# Substitutions in a nanobody against an ASCH domain

The surface this nanobody covers runs from the target's N-terminus, across several strands, to a group of helices, and mixes hydrophobic side chains with charged and polar ones. The target is an ASCH domain-containing protein from Campylobacterales.

Target sequence: MKFYDKGFIYKYKNYTQVQIFSAGTAILDMKIYEDKVCKATFKCQDLKTFNKENLSSTYPDNFIKELFERNQKEVIHRDKQNDILIKIIRD

Starting nanobody: QVQLVESGGGLVQAGGSLRLSCAVSGRTFGTQAMGWFRQAPGKEREFVAGISIIFGGKYVADSAKGRFTISRDNAKNSVYLQMDSLKPEDTALYYCAALSGFFSERSRNPDGWDYWGQGTQVTVSS

Co-folded model of the target and the binder:
């Protein structure tokens, strides 16, 4: 699945921030911590719950943080069992 | 400013199939999930299926698992509900909905959903 929109990945000491924009409006802005993911200021979920509801309960807690922290030009995650495809293309 | 438009409802015999579509017009700020709810006469609106918009995780209510499949088409900003092996108990008004928070078990409650379509009627005859 290709991105139709551009975004930014910011790596900070305690969290990684992922922003995706469409026509100048943020459609995703989340902060990924070691133990939780937060959308905006006070909407947070622990990693197990985030995985269960948005990916699969079989994913390790650190999956989403590690996915966005990879440095490769192209990162592809394909999970045929759960019908999930995530593709990140840098620059 | 977000509009959700359902289509694909109708009358079908038990054992039959229908495919519901939900087209999204406009771009929702922070929308993280889309889903389907249904409401039979005299009953409360109940969750049927949901999908994470960006990450692709899917969730189908126990009453529909094995029979209903949710999917999305990113290019068309659309979400689909494929309904197979339909039963008279599936007769209801089916609503498409959108959620700006993360999808969670609390998202099965209608109160947590931000945008709703007008509904499309599904009638399953015996």
């Amino acid at each position: 699945m290709k991105f139709y929109d551009k975004g930014f990945i910011y790596k900070y000491k305690n969290y990684t921030q992922v922003q995706i924009f469409s026509a100048g409006t943020a459609i995703l802005d989340m902060k990924i911590y070691e133990d939780k993911v937060c959308k905006a200021t006070f909407k947070c979920q622990d990693l197990k719950t985030f995985n269960k509801e948005n990916l699969s309960s079989t994913y390790p807690d650190n999956f989403i943080k590690e996915l966005f922290e990879r440095n490769q030009k192209e990162v592809i995650h394909r999970d045929k069992q759960n019908d999930i495809l995530i593709k990140i293309i840098r620059d | 400013q977000v509009q959700l438009v359902e289509s694909g409802g109708g009358l079908v015999q038990a054992g039959g199939s229908l495919r519901l579509s939900c087209a999204v017009s406009g771009r929702t700020f922070g929308t993280q999930a889309m889903g389907w709810f249904r409401q039979a006469p005299g009953k409360e609106r109940e969750f049927v299926a949901g999908i994470s918009i960006i990450f692709g995780g899917k969730y189908v209510a126990d009453s529909a698992k094995g029979r209903f499949t949710i999917s999305r088409d990113n290019a068309k900003n659309s979400v689909y509900l494929q309904m197979d092996s339909l039963k008279p108990e599936d007769t209801a008004l089916y609503y498409c909905a959108a959620l700006s928070g993360f999808f969670s078990e609390r998202s099965r409650n209608p109160d947590g959903w931000d945008y709703w379509g007008q509904g499309t009627q599904v009638t399953v005859s015996s």

The structures and effects described here are model-based predictions, and none has been tested by experiment. Numbering is sequential along each chain, with no antibody scheme applied. Each mutant is made from and compared with the template, the best design so far.

## 1. Binder positions 30 and 52

Should we worry that serine in place of Gly30 and asparagine in place of Ser52 might wreck binding?

Prediction: No, binding seems about the same, and the template stays. In CDR2, Asn52 still rests against target Asn54 and adds a hydrogen bond to it. In CDR1, Ser30, like the glycine, only grazes the target. Binder Phe55 and Asn74 lose contact with target Asn54 and Met1 respectively, perhaps offsetting the new bond.

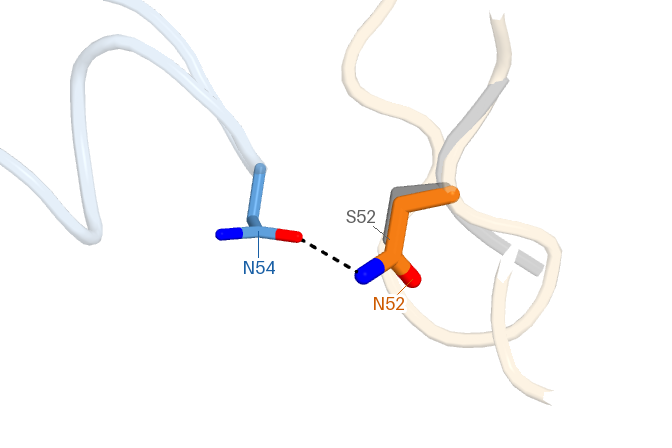
Asparagine in place of Ser52 beside target Asn54, with the old side chain gray, the new one orange and the target blue. Each close-up shows one of several predicted models, with close polar atoms joined by dashes; the text counts only contacts that most of the models share.

## 2. Binder positions 52 and 55

Is a mutant with phenylalanine in place of Ser52 and isoleucine in place of Phe55 predicted to bind more strongly?

Prediction: No, far more weakly, and the model cannot place it reliably on the target. The template's Phe55 sits in a largely hydrophobic pocket that includes target Met30, Phe50, Leu55 and Ile64. Isoleucine may underfill it, while a ring at 52 may crowd target Asn54.

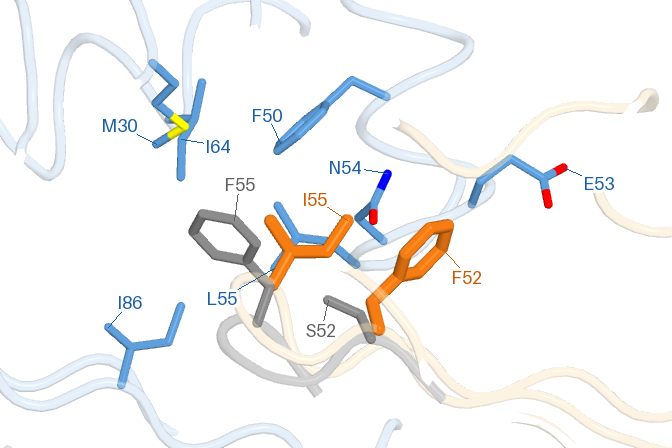
Phe52 and Ile55, laid onto the template's pose, with target Met30, Phe50, Asn54, Leu55 and Ile64.

## 3. Binder positions 59 and 102

Do glutamate in place of Tyr59 and isoleucine in place of Phe102 help or hurt?

Prediction: They hurt badly, leaving no dependable pose. Phe102, in CDR3, nestles among target Met30, Val37, Cys38, Lys39, Gln45 and Phe50, where a branched side chain may be a poor stand-in for a flat ring. Tyr59 only brushes target Lys52 and Glu53, and the latter could repel a glutamate.

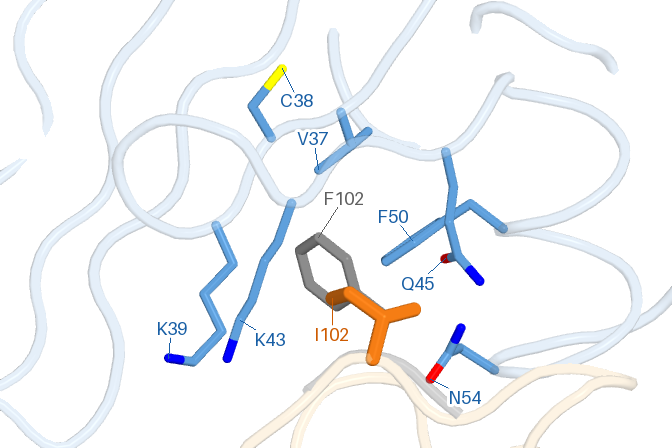
Isoleucine in place of Phe102, laid onto the template's pose, with target Val37, Cys38, Lys39 and Phe50.

## 4. Binder positions 56 and 59

Phenylalanine in place of Gly56 and leucine in place of Tyr59: keep or toss?

Prediction: Toss; binding worsens sharply and the binder's placement becomes uncertain. Both original residues make only slight contact, Gly56 with target Asn54, Asp83 and Ile84, so lost contacts explain little. CDR2 may need glycine's flexibility to turn here.

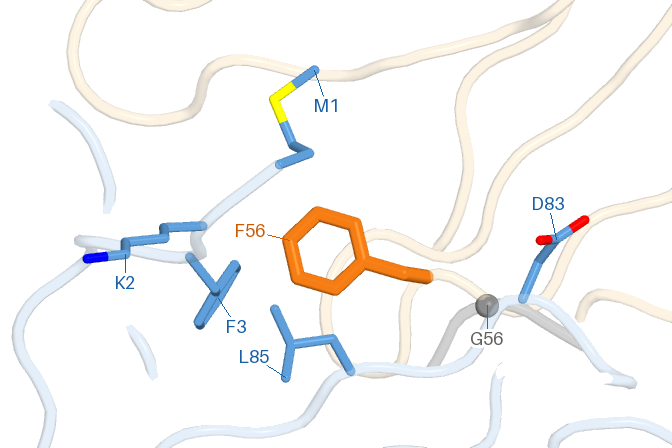
Phenylalanine in place of Gly56, with target Met1, Phe3 and Asp83.

## 5. Binder positions 57 and 105

Will a mutant with leucine in place of Gly57 and aspartate in place of Glu105 bind worse?

Prediction: Yes, much worse, with no convincing complex. Gly57 hydrogen-bonds to target Asn54, backbone to backbone, a close approach that a side chain could disturb. Glu105 forms a salt bridge with target Lys52, which the shorter aspartate may not reach.

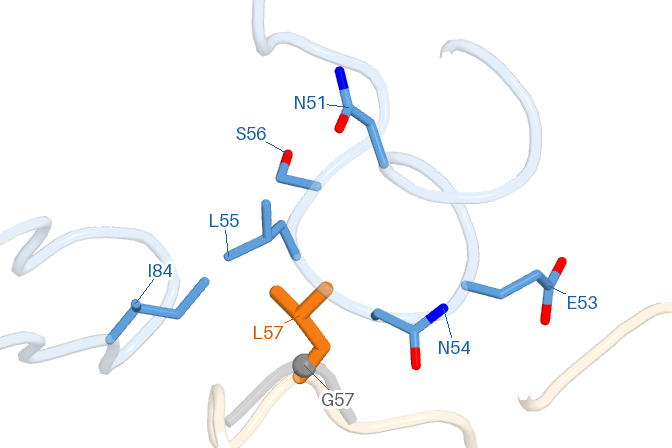
Leucine in place of Gly57, laid onto the template's pose, with target Glu53, Asn54 and Leu55.

## 6. Binder positions 52 and 54

How should a mutant with asparagine in place of Ser52 and leucine in place of Ile54 rank against the template?

Prediction: Above it, making this the new template. Asn52 again hydrogen-bonds to target Asn54. Where Ile54 met target Leu28, Leu54 reaches the hydrophobic cluster of target Met1, Phe3 and Ile20. Binder Phe102 also gains a backbone hydrogen bond to target Lys39, though a few contacts elsewhere lapse. Asn52 brought no gain alongside Ser30, which hints that leucine matters, but it is not tested alone.

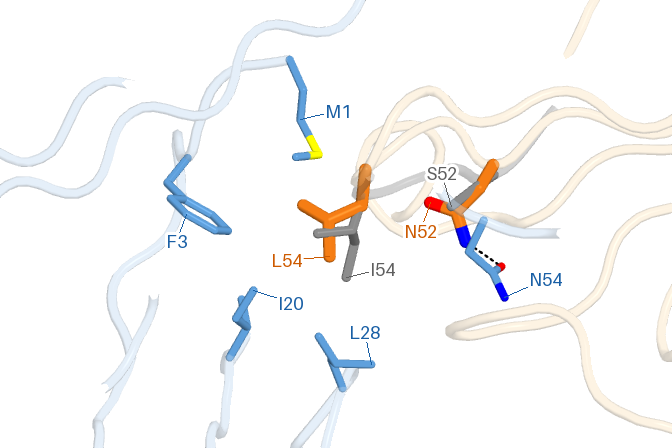
Asn52 and Leu54 of the binder, with target Met1, Phe3, Ile20, Leu28 and Asn54.

## 7. Binder positions 28 and 59

Is there reason to fear valine in place of Thr28 and glutamate in place of Tyr59?

Prediction: Yes, binding falls steeply and no clear pose emerges. Thr28 leans on target Ile27, a contact the similarly shaped valine might be expected to preserve. Suspicion therefore falls on losing Tyr59, as in mutants 3 and 4, although its faint contacts do not explain so large an effect.

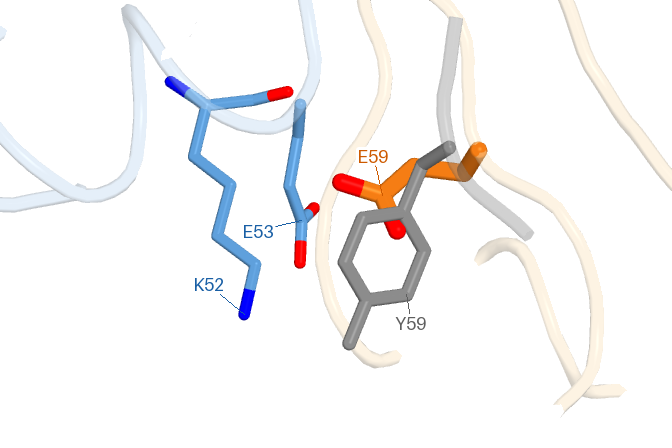
Glutamate in place of Tyr59, with target Lys52 and Glu53.

## 8. Binder positions 52 and 99

Are tryptophan in place of Asn52 and tyrosine in place of Leu99 predicted to strengthen binding?

Prediction: No, it appears far weaker, and the binder finds no settled position. Tryptophan removes the amide that bonds to target Asn54 and, like phenylalanine earlier, may be too big for the site. Leu99, in CDR3, just skims target Lys39, so tyrosine's share is unclear.

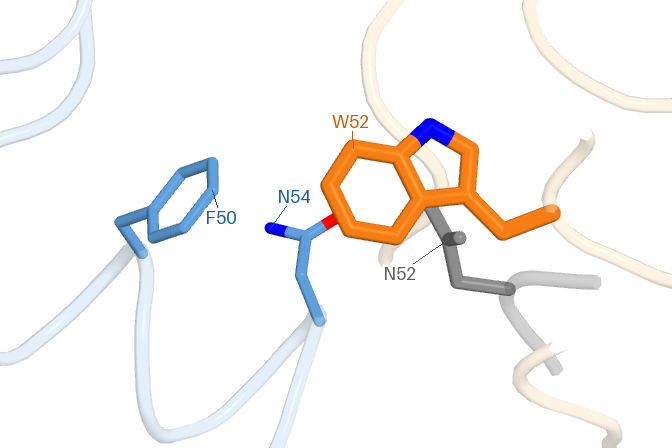
Tryptophan in place of Asn52, with target Phe50 and Asn54.

## 9. Binder positions 57 and 102

Do phenylalanine in place of Gly57 and proline in place of Phe102 help or hurt?

Prediction: They hurt greatly, and the complex cannot be modelled with confidence. Proline takes away the ring lying against target Val37, Cys38, Lys39 and Phe50, and constrains a backbone that hydrogen-bonds to that lysine. Bulk at 57 may also disrupt the backbone pairing with target Asn54.

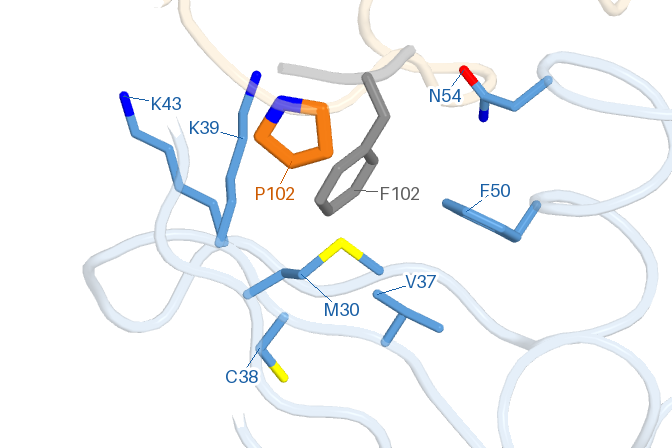
Proline in place of Phe102, laid onto the template's pose, with target Val37, Cys38, Lys39 and Phe50.

## 10. Binder positions 99 and 105

Isoleucine in place of Leu99 and tyrosine in place of Glu105: keep or toss?

Prediction: Toss; binding is much poorer and the pose unreliable. In this template Glu105 makes a backbone hydrogen bond to target Gln45 but lies near the like charge of target Asp46, while Leu99 hardly meets the target. These contacts do not account for the drop; CDR3 may change shape.

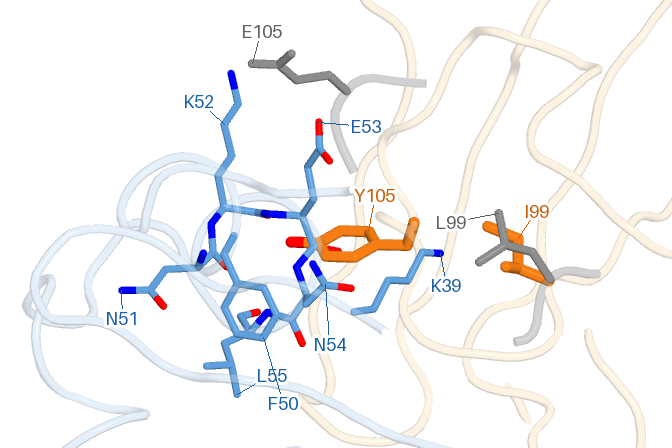
Ile99 and Tyr105, laid onto the template's pose, with target Lys39, Lys52 and Glu53.

## 11. Binder positions 57 and 102

Will alanine in place of Gly57 and lysine in place of Phe102 make binding worse?

Prediction: Yes, far worse, without a credible pose. Lysine brings a positive charge to the ring's mostly nonpolar site beside target Lys39. Even alanine's methyl group might strain the backbone next to target Asn54, though the two effects cannot be separated.

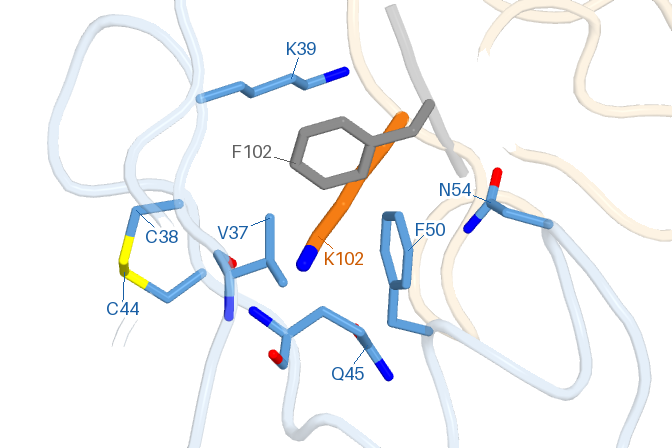
Lysine in place of Phe102, laid onto the template's pose, with target Val37, Lys39 and Phe50.

## 12. Binder positions 102 and 104

Where should a mutant with asparagine in place of Phe102 and tyrosine in place of Ser104 rank?

Prediction: Far below the template, with its placement unresolved. Small, polar asparagine probably cannot cover target Val37 and Phe50 as the ring does. Ser104 lightly touches target Gln45 and Glu53, where tyrosine may lack room.

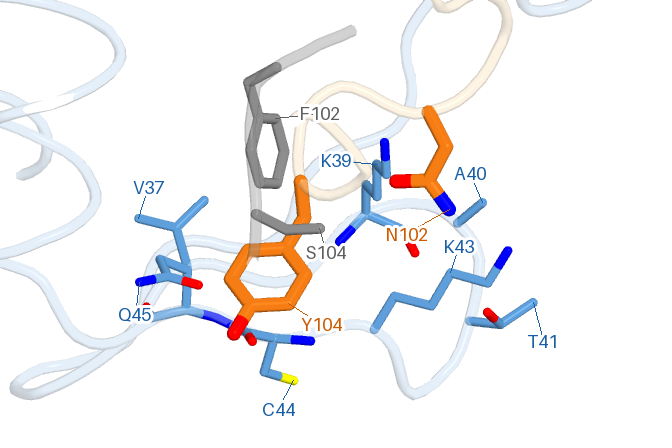
Asn102 and Tyr104, laid onto the template's pose, with target Val37, Lys39 and Gln45.

## 13. Binder positions 56 and 102

Should we worry about tyrosine in place of Gly56 and histidine in place of Phe102?

Prediction: Yes, binding worsens severely and no trustworthy complex forms. Histidine keeps a ring but is smaller and more polar, likely a poorer partner for target Val37 and Phe50. Tyrosine adds bulk where Gly56 passes close to target Asn54 and Asn82 to Ile84.

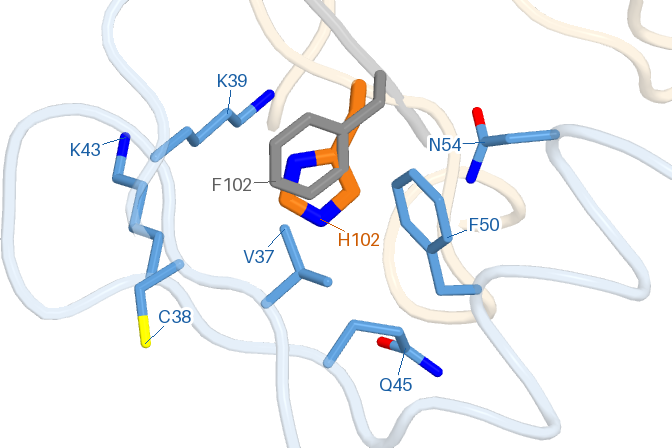
Histidine in place of Phe102, laid onto the template's pose, with target Val37, Cys38, Lys39 and Phe50.

## 14. Binder positions 29 and 32

Is a mutant with glycine in place of Phe29 and tyrosine in place of Gln32 predicted to bind more strongly?

Prediction: Yes, and it becomes the template. Neither original CDR1 residue holds a steady contact. Tyr32 lies against target Phe3 and Leu28 and hydrogen-bonds to target Asp5, suiting a hydrophobic patch with a polar rim. Gly29 makes only glancing contact but may let the loop adjust. The pose shifts, bringing binder Met34 and Ile53 onto target Met1, while binder Leu54 trades target Met1 and Ile20 for Ile86.

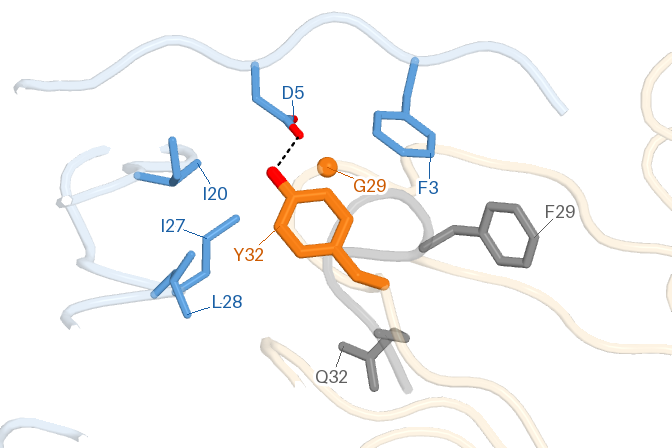
Gly29 and Tyr32, with target Phe3, Asp5, Ile27 and Leu28.

## 15. Binder positions 31 and 101

Do alanine in place of Thr31 and aspartate in place of Gly101 help or hurt?

Prediction: They hurt considerably. Gly101 only grazes target Leu28, whereas Asp101 forms salt bridges with target Lys39 and Lys43. However, the binder moves: its Tyr32 leaves target Phe3 and Asp5, and its Met34 leaves target Met1. These losses may outweigh the charge pairs. Neither residue at 31 holds a steady contact.

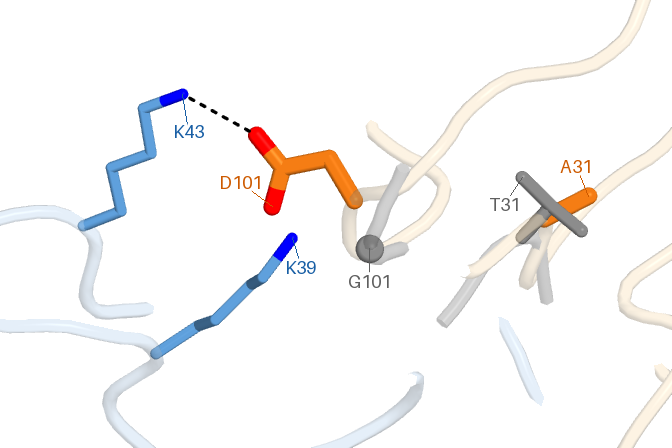
Ala31 and Asp101, with the template laid onto the new pose, and target Lys39 and Lys43.

## 16. Binder positions 33 and 101

Isoleucine in place of Ala33 and aspartate in place of Gly101: keep or toss?

Prediction: Toss; binding worsens. Asp101 pairs with target Lys43, and Ile33 brushes target Asn54 where alanine had no lasting contact. The pose again shifts, and binder Tyr32 and Met34 lose the same contacts near the target's N-terminus, a likely cause of the decline.

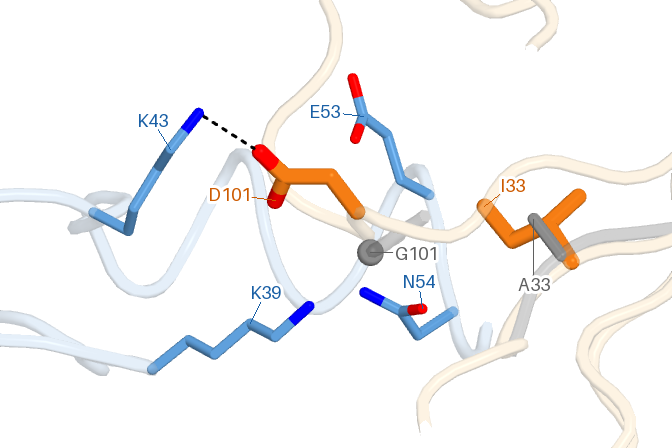
Ile33 and Asp101, with the template laid onto the new pose, and target Lys39, Lys43 and Asn54.

## 17. Binder positions 99 and 101

Will a mutant with glycine in place of Leu99 and aspartate in place of Gly101 bind worse?

Prediction: No, better, and both substitutions carry forward. Asp101 forms a salt bridge with target Lys39, and the pose holds. Binder Thr31 now meets target Phe3, and binder Asn77 and Ser100 bond to the backbones of target Met1 and Ile27, though contacts with target Asp83 and Ile86 are lost. Position 99 has no steady contact before or after; glycine there may give CDR3 the freedom to accommodate aspartate.

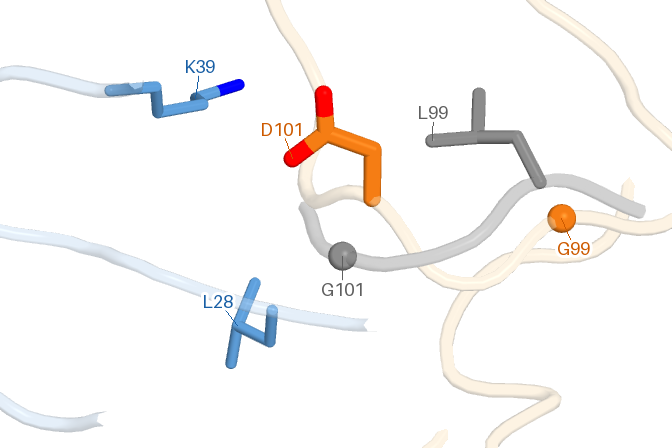
Gly99 and Asp101, with target Leu28 and Lys39.

## The best design

Mutant 17 is the best overall, carrying Gly29, Tyr32, Asn52, Leu54, Gly99 and Asp101. It is predicted to bind far better than the starting nanobody, with moderate confidence in the modelled interface.

Final sequence: QVQLVESGGGLVQAGGSLRLSCAVSGRTGGTYAMGWFRQAPGKEREFVAGINILFGGKYVADSAKGRFTISRDNAKNSVYLQMDSLKPEDTALYYCAAGSDFFSERSRNPDGWDYWGQGTQVTVSS

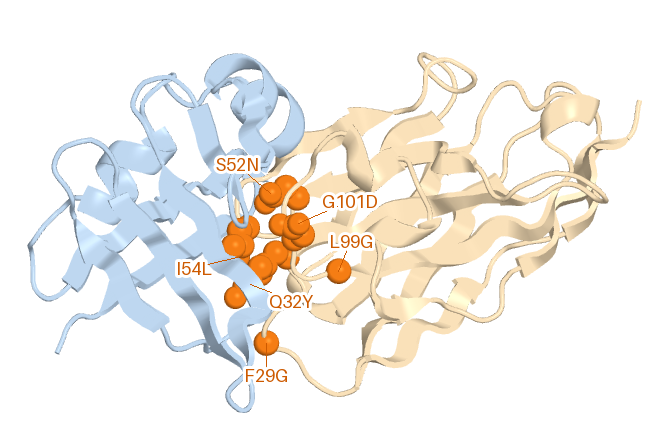
The final complex, with the target pale blue, the binder pale orange and the side chains that differ from the start as orange spheres.

## What the target wants

The predictions favor phenylalanine at two binder positions: 55, against target Leu55, Phe63, Ile64, Leu67 and Ile86, and 102, against target Leu28, Met30 and Phe50. They also favor hydrophobic cover for target Met1 and Phe3, supplied by binder Met34, Ile53 and Leu54, and a tyrosine at 32 that covers target Ile20, Ile27 and Leu28 while bonding to Asp5.

Target Asn54 suits a small polar residue at binder position 52 and a glycine at 57 for backbone pairing. An aspartate at 101 suits target Lys39, but is favored only in company with Gly99.

The predictions argue against aromatic bulk at binder positions 52 and 56, against replacing Phe55, Gly57, Tyr59, Phe102 or Glu105, and against salt bridges that come at the expense of contacts near the target's N-terminus. Because every substitution is tested in a pair, each preference remains an inference.